Client: The target is a SnoaL-like domain protein from an unclassified Leptospira, possibly one domain of it: MLFEKTFQEMPDLHATIHRYAFRDDILFIEMTFKATIAGESFAWDNIDRFLLANGKALERKAFFDPTELQRRFSNHSK

The starting nanobody, numbered sequentially along its chain, is: QVQLVESGGGLVQAGGSLRLACIASGRTSSIYAMAWFRQAPGKEREFVAAIEWKSGILYYGESVKGRFTISRDNAKNTVYLQMNRLKPEDTAVYFCAAVTPRSELVFLPDQYGFWGQGTQVTVSS

Predicted structure:
């Protein structure tokens, strides 16, 4: 999963779960991720959308603004 | 078979700190995530914090962000909950839970198949 590879570069990565909404078989989860990159704290908001069957995720899509995160990784990784 | 034992609960004044521990035993190699939930009298269980075992990603409930920290000691199969700046609203029985082999919904209690007996935390004014 994308976050598993990203975690090796952000060992303090964590999320705050704010709320969720469920309708039919679709679950939306609102959360804020926070990590330290090159000694500086950075946070971004994220919504995950899950298609569920019997409590298991069949599909997942993340919605977030990648701009600042990509910029910070480009500067850090070089 | 995963067994979970909590410890570290007690009575503390508002503004104080406590550290809870949860020791896992049995078939712990299959653990995907461990979590803390809490339940106050007359209320449903509330998600507090979780840690995914392999990725190390941490998850926190809104009510505890910035005050509580979940961590683990891999050598001891132990998960900790450091609780700082405690409030009377944090008074509850705190439960450790574990899920195998996978869950993408670590904040939902119905995902967890293994539970400890709970430890009481009481925060006085």
């Amino acid at each position: 999963m994308l976050f598993e590879k990203t975690f090796q570069e952000m060992p303090d990565l964590h999320a705050t779960i704010h709320r969720y909404a469920f309708r039919d078989d679709i679950l939306f989860i609102e959360m804020t991720f926070k990590a330290t990159i090159a000694g500086e704290s950075f946070a971004w908001d994220n919504i995950d959308r899950f298609l569920l069957a019997n409590g298991k995720a069949l599909e997942r899509k993340a919605f977030f603004d990648p701009t600042e995160l990509q910029r910070r990784f480009s500067n850090h990784s070089k | 078979q995963v067994q979970l034992v909590e410890s570290g609960g007690g009575l503390v004044q508002a503004g104080g700190s406590l550290r809870l521990a949860c020791i896992a035993s049995g078939r712990t190699s299959s653990i995907y995530a461990m979590a803390w939930f809490r339940q106050a009298p007359g209320k449903e269980r509330e998600f507090v914090a979780a840690i995914e075992w392999k990725s190390g990603i941490l998850y926190y409930g809104e009510s505890v962000k910035g005050r509580f920290t979940i961590s683990r000691d891999n050598a001891k199969n132990t998960v900790y909950l450091q609780m700082n700046r405690l409030k009377p609203e944090d008074t509850a029985v705190y439960f450790c839970a574990a899920v195998t082999p996978r869950s993408e919904l670590v904040f939902l209690p119905d995902q967890y198949g293994f539970w400890g007996q709970g430890t009481q935390v009481t925060v006085s004014s």

Consultant: Every structure and effect discussed here is a prediction, and none rests on measurement.

Client: What happens when the binder's CDR3 takes Leu105 to Val and Phe107 to Trp?

Consultant: Computed binding goes down sharply, so the starting design remains our reference. Leu105 originally touches target Leu27, Phe50 and Leu52, while Phe107 meets target Ile17, Tyr20 and Ile29. The candidate cannot be placed reliably. Shrinking one side chain and enlarging the other may spoil this hydrophobic fit, but their effects are inseparable.

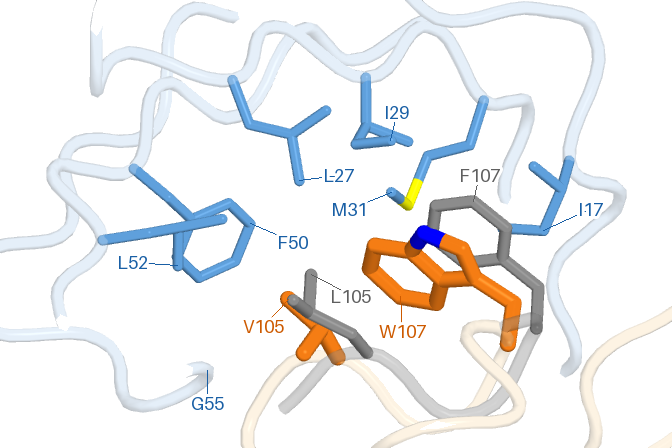
Binder Leu105 to Val and Phe107 to Trp, old side chains gray and new orange, with target Ile17, Leu27, Ile29 and Phe50 in blue. Throughout, dashed lines are the polar contacts of just the one model drawn; the text follows the consensus of the predictions, so the two can differ.

Client: What about Gly56 to Tyr with Ile57 to Phe, in CDR2?

Consultant: Predicted binding is about unchanged, and the reference stays. Neither residue at 56 makes steady contact. Phe57 keeps isoleucine's contacts with target Phe7 and Leu13 and adds His14, Ala15 and Phe33, while binder Tyr59 loses target Ala15. Touching more brings no net gain here.

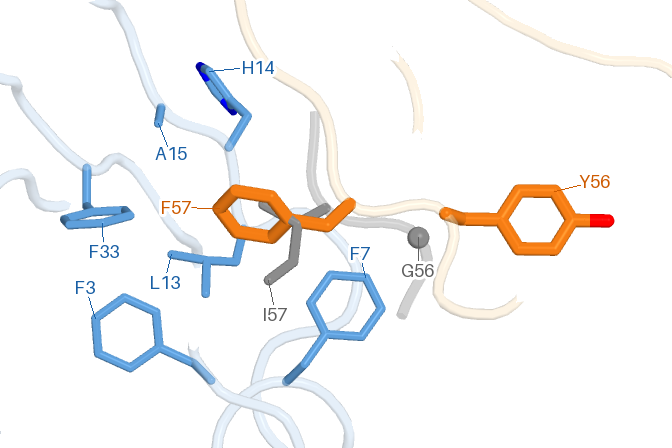
Binder Gly56 to Tyr and Ile57 to Phe, with target Phe7, Leu13 and Phe33.

Client: And Leu58 to Met with Thr100 to Ser?

Consultant: The predicted effect is positive, and this candidate becomes the reference. In CDR2, Met58 retains the backbone hydrogen bond to target Ala15 and contact with His14, and also reaches Asp12. Its longer, flexible chain may help. Position 100 in CDR3 has no steady contact either way, but could still contribute.

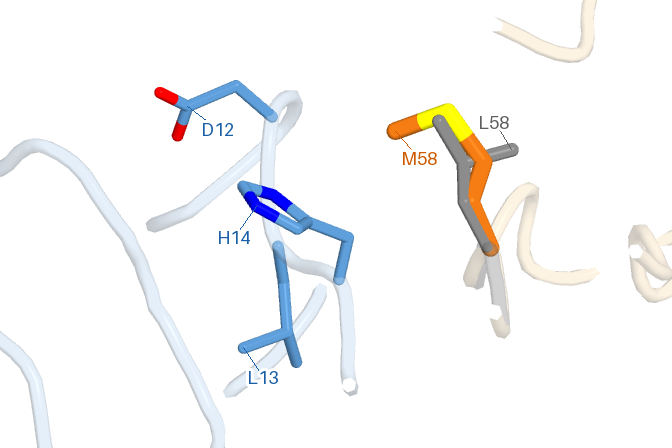
Binder Leu58 to Met, with target Asp12, Leu13 and His14.

Client: How does Phe107 to Tyr fare?

Consultant: It comes out level in the prediction and is not kept. The ring still meets target Ile17 and Ile29 but leaves Tyr20. Binder Tyr59 and Leu105 lose target Ile17 and Leu52, respectively. The added hydroxyl seems merely tolerated.

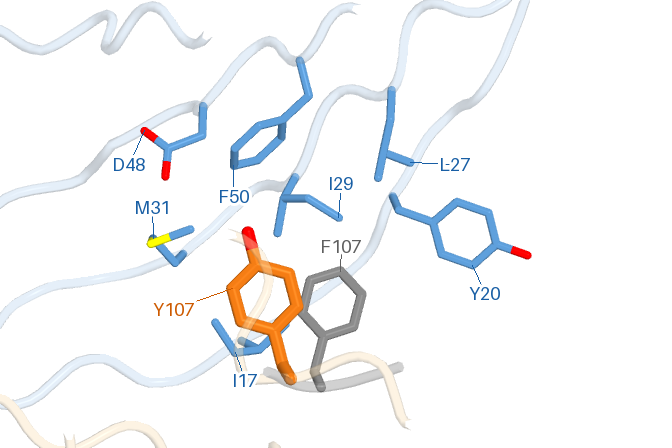
Binder Phe107 to Tyr, with target Ile17, Tyr20 and Ile29.

Client: And Phe107 to Glu?

Consultant: That is predicted to impair binding. Glu107 keeps target Ile17 and Ile29 but loses Tyr20, and binder Leu105 loses target Leu52. Tyrosine shares those losses without penalty, so the likelier cost is placing a charge against hydrophobic side chains.

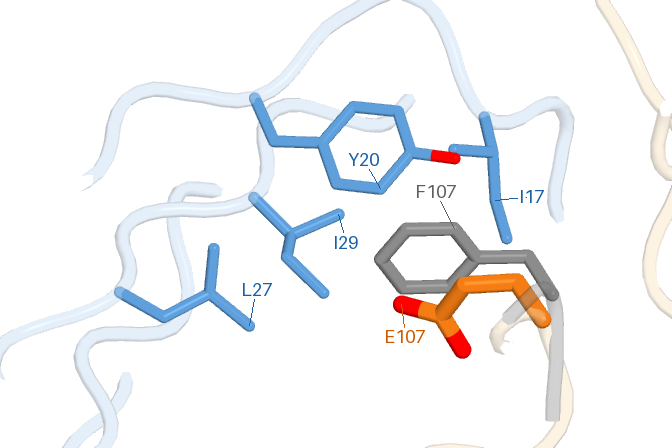
Binder Phe107 to Glu, with target Ile17, Tyr20 and Ile29.

Client: What do Tyr59 to Arg and Leu105 to Phe do together?

Consultant: This candidate is far less likely to bind, by the model, and has no dependable pose. In the reference, CDR2's Tyr59 rests against target Ala15 and Ile17. A charge there, or a rigid ring at 105 beside target Phe50, could be responsible.

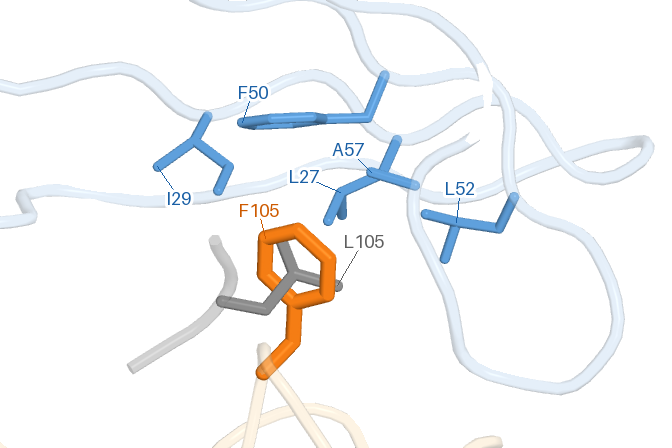
Binder Leu105 to Phe, with target Leu27, Phe50 and Leu52.

Client: What about Met58 to Arg with Phe107 to Leu?

Consultant: Computed binding holds about steady, so neither is adopted. Arg58 keeps the backbone bond to target Ala15 but stops packing against Asp12 and His14. Leu107 covers the same residues as phenylalanine, suggesting that aromaticity is dispensable. Binder Phe47 gains target Ile17, while binder Leu105 loses target Leu27 and Leu52.

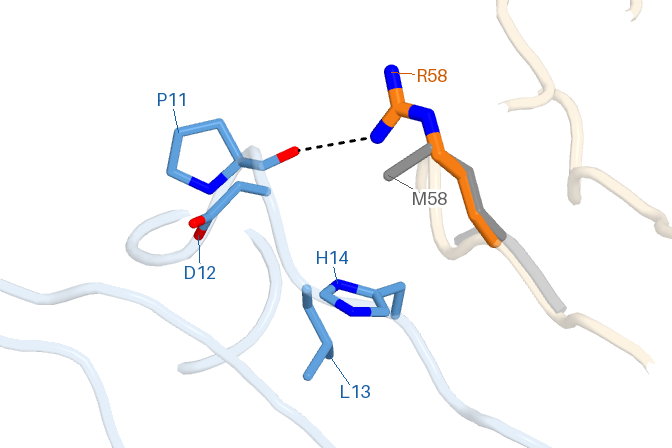
Binder Met58 to Arg, with target Pro11, Asp12 and His14.

Client: And Met58 to Arg alone?

Consultant: The predicted effect is neutral, and Met58 stays. Arginine trades methionine's packing for a hydrogen bond to the backbone of target Asp12, perhaps an even exchange. The main-chain bond to target Ala15 persists.

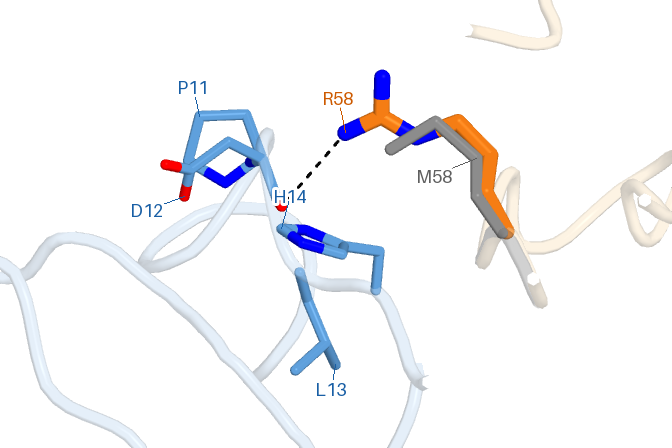
Binder Met58 to Arg, with target Asp12, Leu13 and His14.

Client: How about Tyr59 to Phe with Leu105 to Gln?

Consultant: The pair comes out behind in the prediction. Phe59 keeps target Ala15 and Ile17, whereas Gln105 retains target Leu27 but loses Phe50 and Leu52. Binder Gln111 also loses a hydrogen bond to target Gly55. A polar amide may suit this greasy patch poorly, though the missing hydroxyl at 59 could matter too.

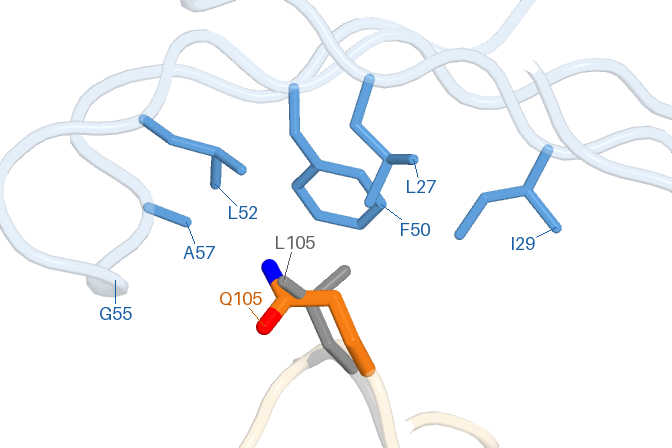
Binder Leu105 to Gln, with target Leu27, Phe50 and Leu52.

Client: What does Leu105 to Met do?

Consultant: Predicted binding stays much the same, as does the reference. Met105 holds target Leu27 and Leu52 but gives up Phe50, while binder Glu104 picks up target Ala57. A flexible hydrophobic chain seems an adequate replacement.

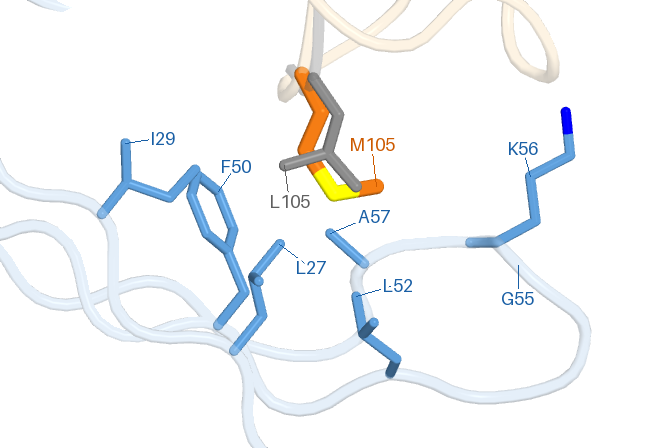
Binder Leu105 to Met, with target Leu27, Phe50, Leu52 and Ala57.

Client: And Phe107 to Pro?

Consultant: Computed binding goes up, making this the reference. Pro107 keeps target Ile17, Tyr20 and Ile29, but other contacts shift. Binder Phe47 gains target Ile17, binder Tyr59 gains target Met31 and Phe33, and binder Leu105 leaves target Leu27, Phe50 and Leu52. Proline's compact ring restricts the backbone, which may reshape CDR3 and let the neighboring surface settle closer.

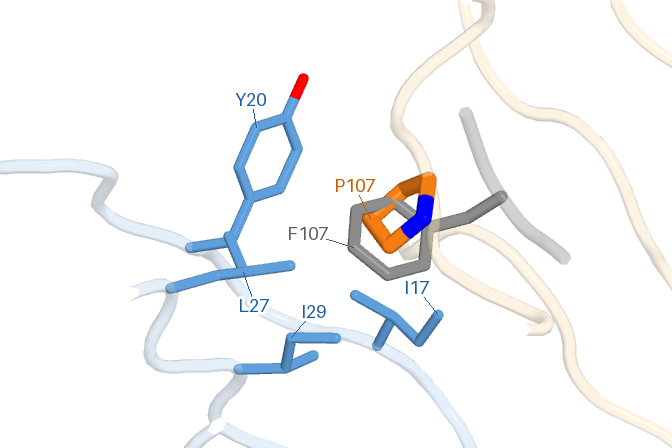
Binder Phe107 to Pro, with target Ile17, Tyr20 and Ile29.

Client: What happens with Tyr59 to Phe by itself?

Consultant: The predicted effect is strongly negative. The reference's Tyr59 lies against target Ala15, Met31 and Phe33, while the candidate has no reliable placement. Only the hydroxyl is removed, so it appears important here, although the contacts do not explain why.

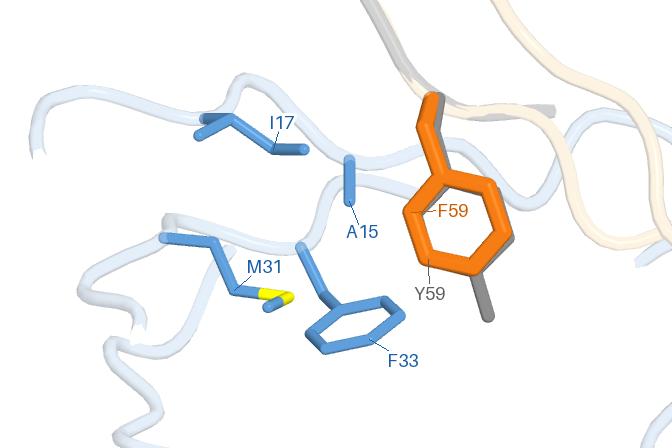
Binder Tyr59 to Phe, laid onto the reference pose, with target Ala15, Met31 and Phe33.

Client: What about Ser103 to Ala with Pro107 to Ile?

Consultant: This candidate falls far behind in the prediction. Ser103 only grazes target Gly55, and alanine makes no steady contact. Ile107 loses target Tyr20, binder Tyr59 loses target Met31 and Phe33, and binder Val106 loses target Leu27. Hydrophobicity may not replace proline's shape, though neither substitution is isolated.

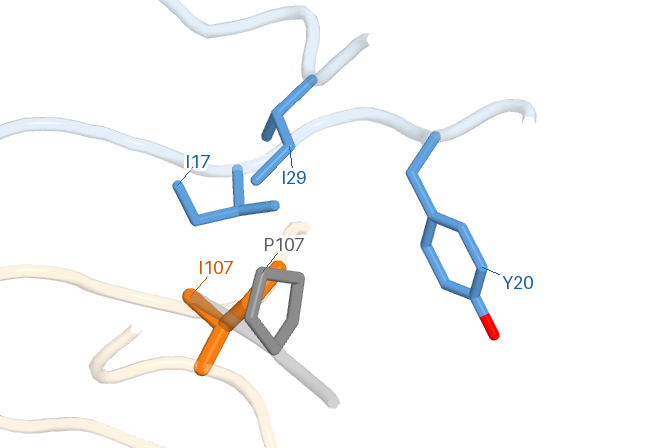
Binder Pro107 to Ile, with target Ile17, Tyr20 and Ile29.

Client: And Val106 to Ile with Leu108 to Met, also in CDR3?

Consultant: Together they are predicted to impair binding. Val106 nestles against target Leu27, Ile29 and Phe50, whereas Ile106 has no steady partner. Met108 keeps target Tyr20 but loses Leu27. Binder Leu105 regains target Leu27 and Phe50, yet binder Tyr59 loses target Met31 and Phe33. Even conservative substitutions may reseat this loop.

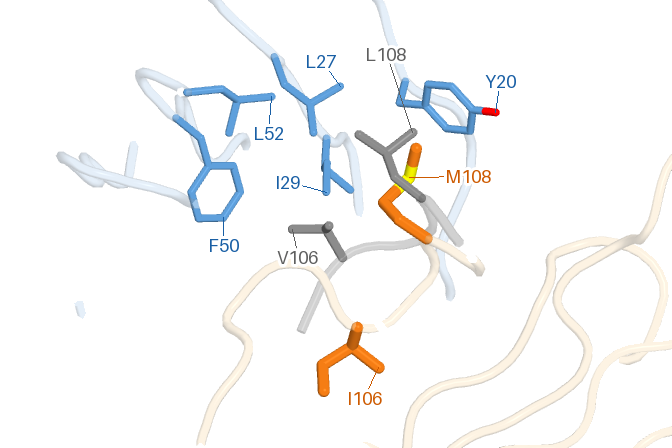
Binder Val106 to Ile and Leu108 to Met, with target Tyr20, Leu27, Ile29 and Phe50.

Client: How does Pro107 to Asp fare?

Consultant: Computed binding drops steeply. Asp107 keeps target Ile17 but loses Tyr20 and Ile29, and binder Tyr59 again loses target Met31 and Phe33. As with glutamate, charge probably suits this patch badly, and proline's constraint is gone too.

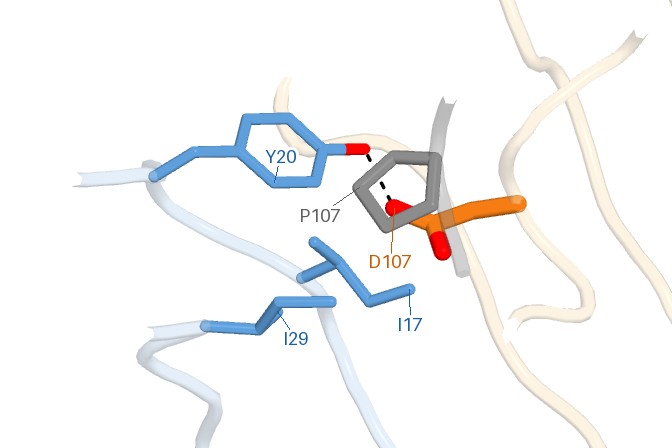
Binder Pro107 to Asp, with target Ile17, Tyr20 and Ile29.

Client: What about Ser103 to Ile with Pro107 to Arg?

Consultant: By the model, this candidate is much less likely to bind. No trustworthy pose emerges. A long, charged arginine may fit poorly where proline meets target Ile17, Tyr20 and Ile29, but added bulk near target Gly55 could also contribute.

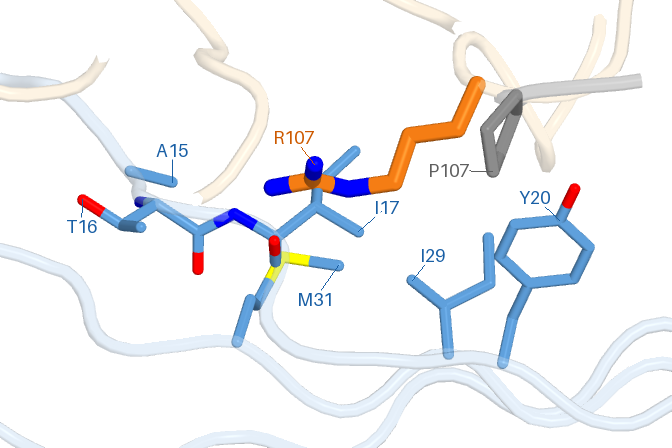
Binder Pro107 to Arg, laid onto the reference pose, with target Ile17, Tyr20 and Ile29.

Client: Which design comes out best overall?

Consultant: The one carrying Leu58 to Met, Thr100 to Ser and Phe107 to Pro. It is far ahead of the start in the prediction, with moderate confidence in its interface: QVQLVESGGGLVQAGGSLRLACIASGRTSSIYAMAWFRQAPGKEREFVAAIEWKSGIMYYGESVKGRFTISRDNAKNTVYLQMNRLKPEDTAVYFCAAVSPRSELVPLPDQYGFWGQGTQVTVSS

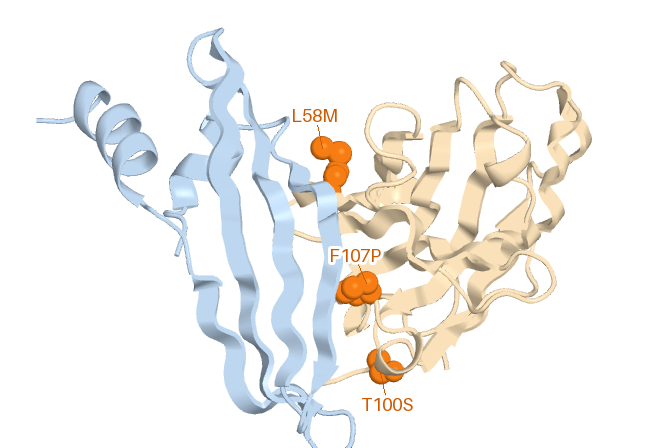
The final complex, target pale blue and binder pale orange, with side chains that differ from the start as orange spheres.

Client: What does this target want from a binder?

Consultant: The predictions favor backbone pairing beside a closely fitted hydrophobic patch. Binder Met58, Tyr60 and Glu62 hydrogen-bond to the main chain of target Ala15 and Ile17, and position 58 accepts a long methionine or arginine. At 59 they favor tyrosine, hydroxyl included, against target Met31 and Phe33.

In CDR3, they favor nonpolar Val106, Pro107 and Leu108 across target Ile17, Tyr20, Leu27, Ile29 and Phe50, with binder Phe47 and Glu104 packing alongside. They disfavor charge at 107 and, on the less certain evidence of paired substitutions, glutamine at 105 or reshaped side chains at 106 and 108. Extra bulk or extra contacts alone do not ensure better predicted binding.